User: What surface does this minibinder cover on its target, a carbohydrate kinase/transcriptional regulator from Proteus mirabilis?

Target: MGKGTNQAISASFSDAKVHLITKVGEDHFSKYAYKYLQESGIDSFTIFQTEIEPTGSSISYLADKTKNNITATYLGANNTFTLQEVDISLPYISEADVLLLQGEINIDANVKAASFAHSINKTVILNVAPYSDDLKQLYLYVDFITLNAYQASDWSGIEINTINDAKQAVEIIAGNEKKKVIIYIDELGVVYFDGRNTFHIPPLPSLRVDTMAATDAFNGAFASKIAAGGTMPESVLFASAFLSAFIEQKGVTSMPSLSQVQARLKLRIEDIRPQVICNEKRCI

Starting binder: MSEDDEDENLFAKLKLSEELKKKYGGDTRINPYFKTKEDKEKSIEMYKKYLPDLAEQMVKKGAIKYRE

Reply: It covers the target's strand from S44 to Q49, pairing a strand of its own alongside, and the neighboring helical surface around I88, P91, Y92 and E95. All structures and binding effects here come from prediction rather than measurement, so treat them as plausible guesses. Each trial mutates the reference, meaning the best binder so far.

User: The first trial is F11M/S43F. How does it fare?

Reply: Binder F11 rests against target V24, I47 and Q49, while binder S43 hydrogen-bonds to target Y92. The pair is computed to be unfavorable, and the model cannot place the variant reliably. Losing either the ring or the hydroxyl could be responsible.

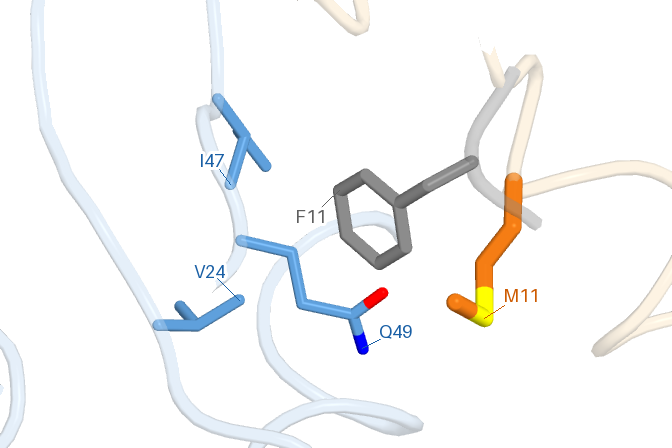
F11M laid onto the reference pose near target V24, I47 and Q49, with the old side chain gray, the new one orange and target residues blue. The close-ups each come from a single predicted structure, whose polar contacts are dashed; the text goes by what most predictions agree on, which may be fewer bonds.

User: What about Y33K?

Reply: Binder Y33 lies against target Y34, Q38 and F45, and pairs with the F45 backbone. Lysine is expected to hurt, and leaves the binding mode uncertain. A flexible, charged chain probably covers this partly aromatic patch less well than a ring.

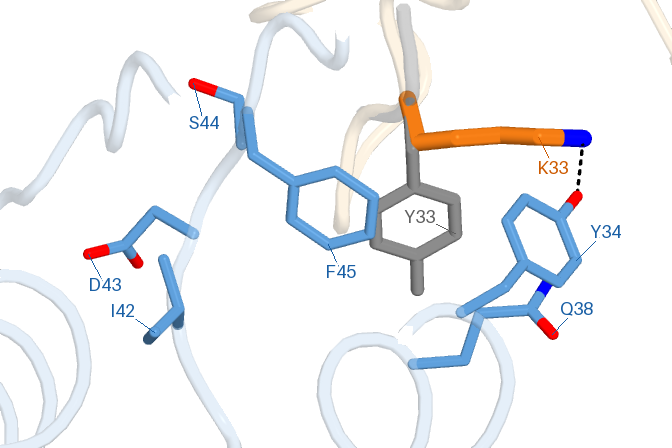
Y33K with target Y34, Q38 and I42 through F45.

User: And K35R?

Reply: Binder K35 hydrogen-bonds to the backbone of target G41, and both touches D43 and pairs with its backbone. The mutation is predicted to be neutral, so the reference stays. Arginine keeps the D43 contacts and bonds to the backbones of target Q38 and I42 instead. The binder shifts, gaining contact with target I88 while its F11 leaves I47 and Q49, so gains and losses may cancel.

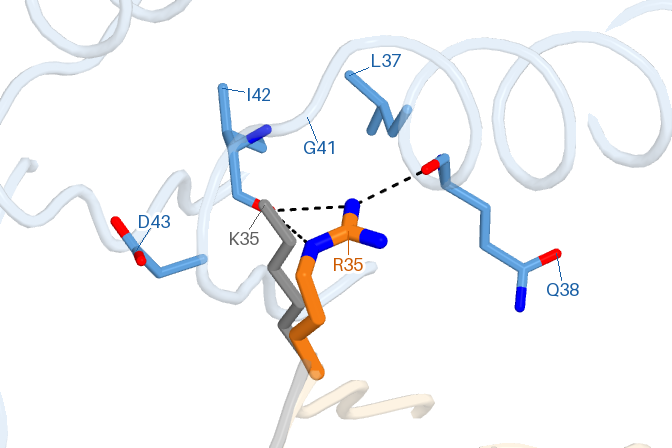
K35R with target L37, Q38, G41, I42 and D43.

User: What does E6D/P32I do?

Reply: Binder E6 has no lasting target contact, and P32 only grazes target F45 and T46. This variant is a better predicted binder and becomes the reference. D6 still has no steady partner, whereas I32 nestles against target T46 and Y92. Isoleucine suits a strand and adds nonpolar contact, making it the likelier contributor, though neither mutation is tested alone.

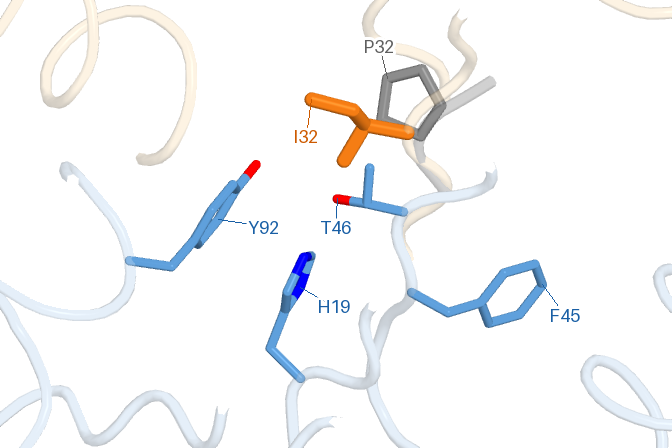
P32I with target H19, F45, T46 and Y92.

User: How about K49R, which keeps the charge?

Reply: Binder K49 forms a salt bridge with target E95. Arginine is predicted to be deleterious. The bridge survives, but binder L10 loses target K31, and binder F11 trades target V24 and Q49 for Y34. Binder Y24 also gains target I88. These distant rearrangements may matter, since the local contact offers no explanation.

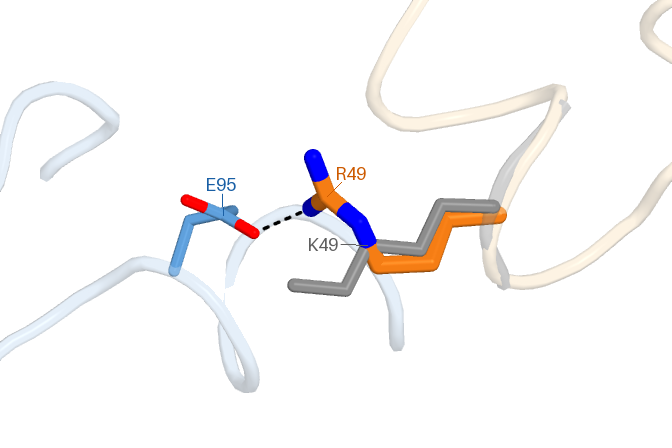
K49R beside target E95.

User: What happens with Q57E?

Reply: Binder Q57 makes no persistent contact with the target. Glutamate is expected to help, and it joins the reference. It has no steady target partner either, so contacts do not explain the gain. An effect on the binder's own helix or overall charge is possible.

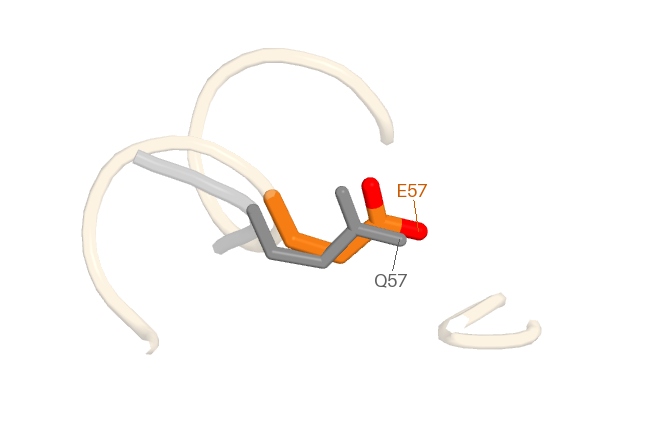
Q57E, with no target residue close enough to draw.

User: How does M46I/L54F compare?

Reply: Binder M46 lies across target P91, Y92 and E95, and binder L54 touches target I88. Together the mutations are computed to be strongly unfavorable, and no dependable complex emerges. Branching at 46 or extra bulk at 54 might disturb the fit, but this trial cannot separate them.

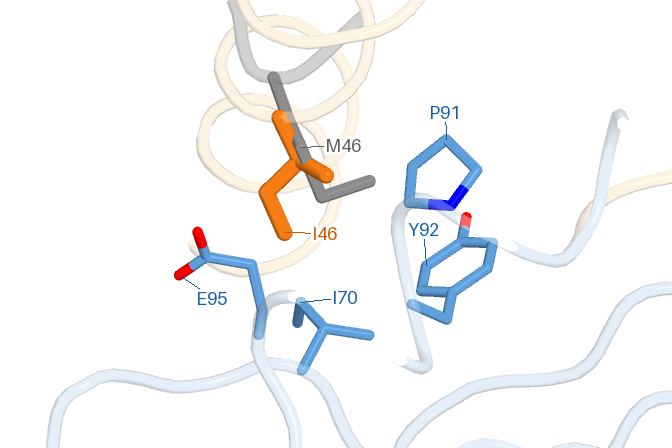
M46I with target I70, P91, Y92 and E95.

User: And M46K by itself?

Reply: It replaces the same methionine over target P91, Y92 and E95, and yields a much poorer predicted binder. Lysine reaches all three but forms no salt bridge with E95, so it may be putting a charge where nonpolar packing fits better. Elsewhere, binder F11 moves from target V24, I47 and Q49 to Y34 and Q38, and binder T28 gains a hydrogen bond to target E85.

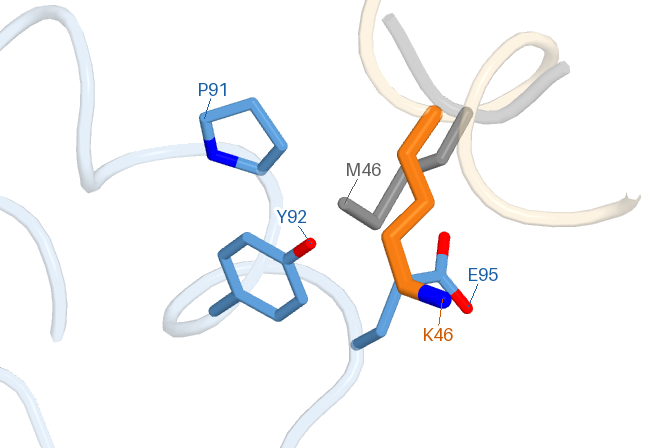
M46K with target P91, Y92 and E95.

User: What is the effect of Y24R?

Reply: Binder Y24 just brushes target Q84 and I88. Arginine is expected to hurt badly, and the variant has no trustworthy placement. Such light contacts hardly explain this, though the ring may support the binder's own fold near I88.

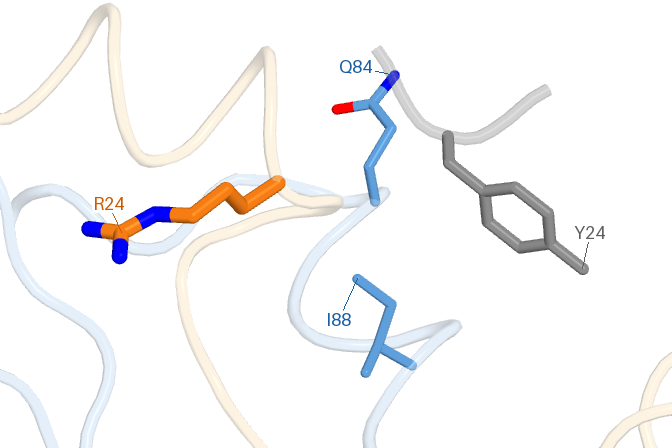
Y24R laid onto the reference pose near target Q84 and I88.

User: What about F11Q?

Reply: Binder F11 still covers target V24, I47 and Q49. Glutamine is predicted to be highly deleterious, with the binder's position left unresolved. A polar amide is probably a poor cover for valine and isoleucine. The earlier pair containing F11M also fits a preference for the ring.

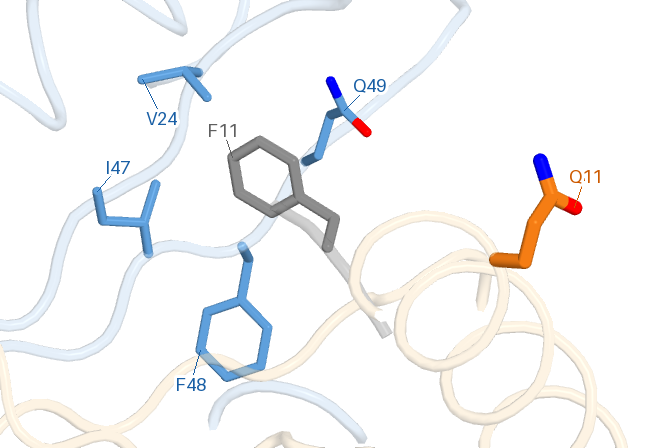
F11Q laid onto the reference pose near target V24, I47, F48 and Q49.

User: How does I30L/I32V turn out?

Reply: Binder I30 sits against target T46 and F48, and binder I32 against T46 and Y92. The result is a far poorer predicted binder, without a reliable docked structure. Leucine favors strands less and valine has a shorter reach, so either could loosen the packing around T46.

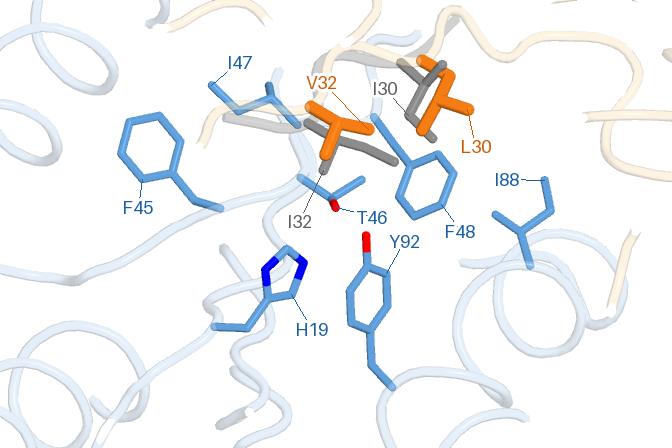
I30L/I32V with target H19, F45 through F48, I88 and Y92.

User: And M46L?

Reply: Again the residue replaced is the methionine touching target P91, Y92 and E95. Leucine is computed to be unfavorable, although it keeps all three contacts. Taken with the lysine and isoleucine variants, this suggests the site prefers a side chain that is both unbranched and uncharged.

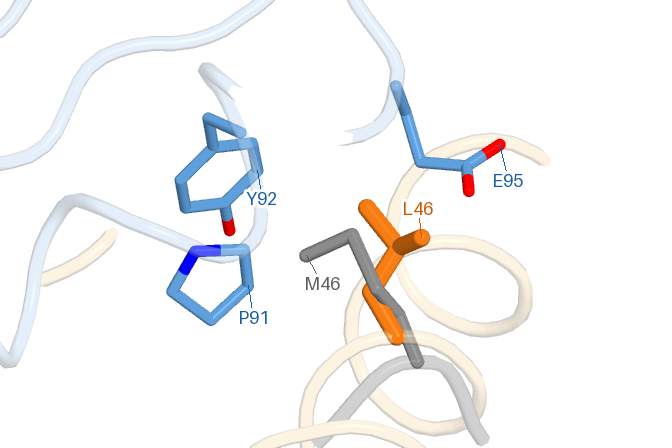
M46L with target P91, Y92 and E95.

User: What does F34A do?

Reply: Binder F34 presses against target S44 and Y92. Alanine is predicted to be beneficial and is carried into the reference. It only skims target D43 and S44, but binder K35 regains its backbone bond to D43 and binder Y24 settles onto target I88. Removing the ring may let the binder seat better, even though its K42 now approaches the like-charged target K17.

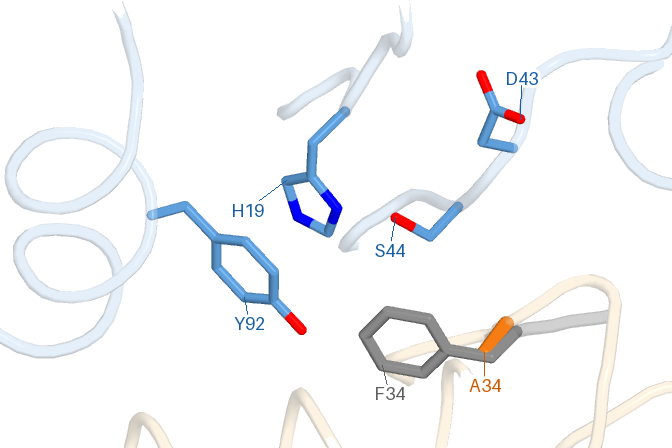
F34A with target H19, D43, S44 and Y92.

User: How about L51Y?

Reply: Binder L51 touches target I88 and P91. Tyrosine is expected to hurt considerably. It retains both contacts and adds target D87, including a hydrogen bond to its backbone. The added contacts do not explain the loss, but the larger ring may be awkward to accommodate between the helices.

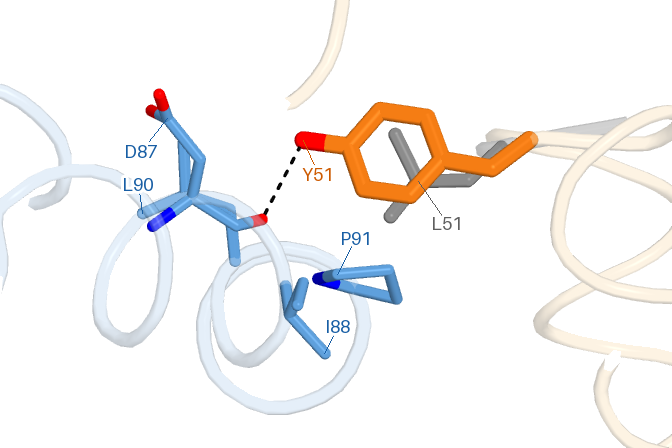
L51Y with target D87, I88, L90 and P91.

User: What happens with T28V?

Reply: Binder T28 leans on target F48 and I88. Valine makes a poorer predicted binder while touching the same two residues. Its nonpolar partners give no clue why, although threonine's hydroxyl may help shape the binder's loop or face the solvent.

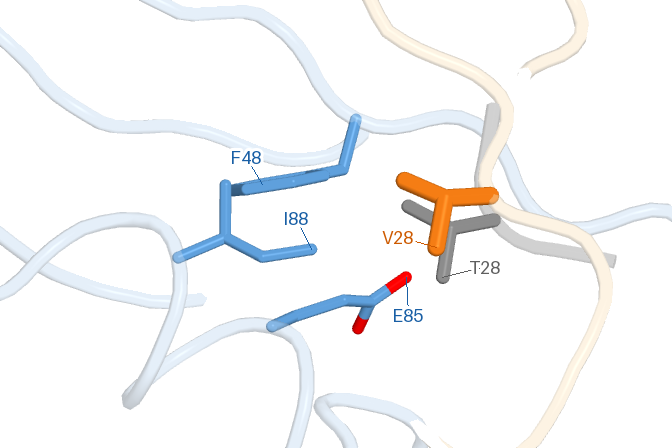
T28V with target F48, E85 and I88.

User: And N31P/Y50R?

Reply: Binder N31 makes a backbone hydrogen bond with target I47. Binder Y50 covers target P91, S94 and E95, and hydrogen-bonds to E95. The combination is computed to be very unfavorable, and the model settles on no convincing arrangement. Proline lacks the backbone NH used in strand pairing, and arginine gives up the ring against P91, so either or both could be responsible.

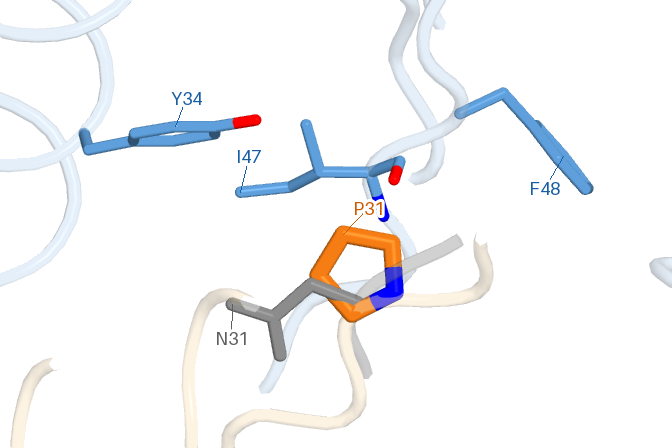
N31P with target Y34, I47 and F48.

User: Which design is best overall?

Reply: The one carrying E6D/P32I/F34A/Q57E. It is a far better predicted binder than the start, and its interface is modelled with confidence.

Final binder: MSEDDDDENLFAKLKLSEELKKKYGGDTRINIYAKTKEDKEKSIEMYKKYLPDLAEEMVKKGAIKYRE

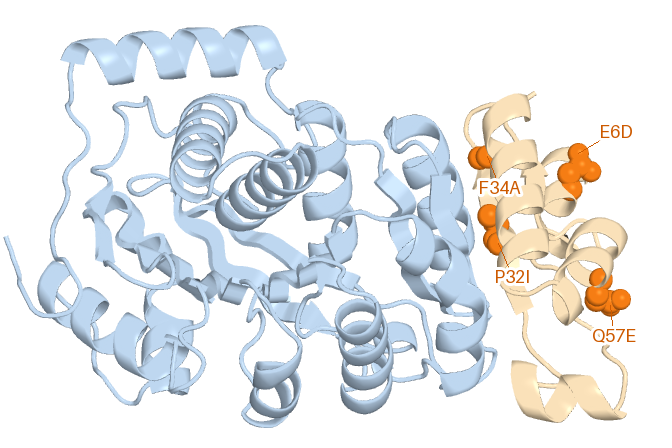
The final complex, with the target pale blue, the binder pale orange and side chains that differ from the start as orange spheres.

User: So what does this target want from a binder?

Reply: The predictions favor a binder strand whose R29, N31, Y33 and K35 pair with the backbones of target Q49, I47, F45 and D43. Isoleucines at binder 30 and 32 cover target T46, F48 and Y92, and a small residue suits 34. Aromatic rings are preferred at binder 11, over target V24 and I47, and at 33, over target Q38 and F45.

On the target's helical surface around I88, P91 and Y92, they favor methionine at binder 46, leucine at 51, tyrosine at 24 and threonine at 28, with lysine at 49 opposite target E95. Binder S43, Y47, Y50 and L54 also line this surface, though none is tested alone. Away from the interface, glutamate is favored at binder 57.

They argue against replacing the rings at binder 11, 24 or 33 with polar or charged chains, adding bulk at 34 or 51, putting charge or branching at 46 and, less certainly, placing proline in the pairing strand. Even swaps that keep the local contacts, such as K49R and T28V, are expected to hurt.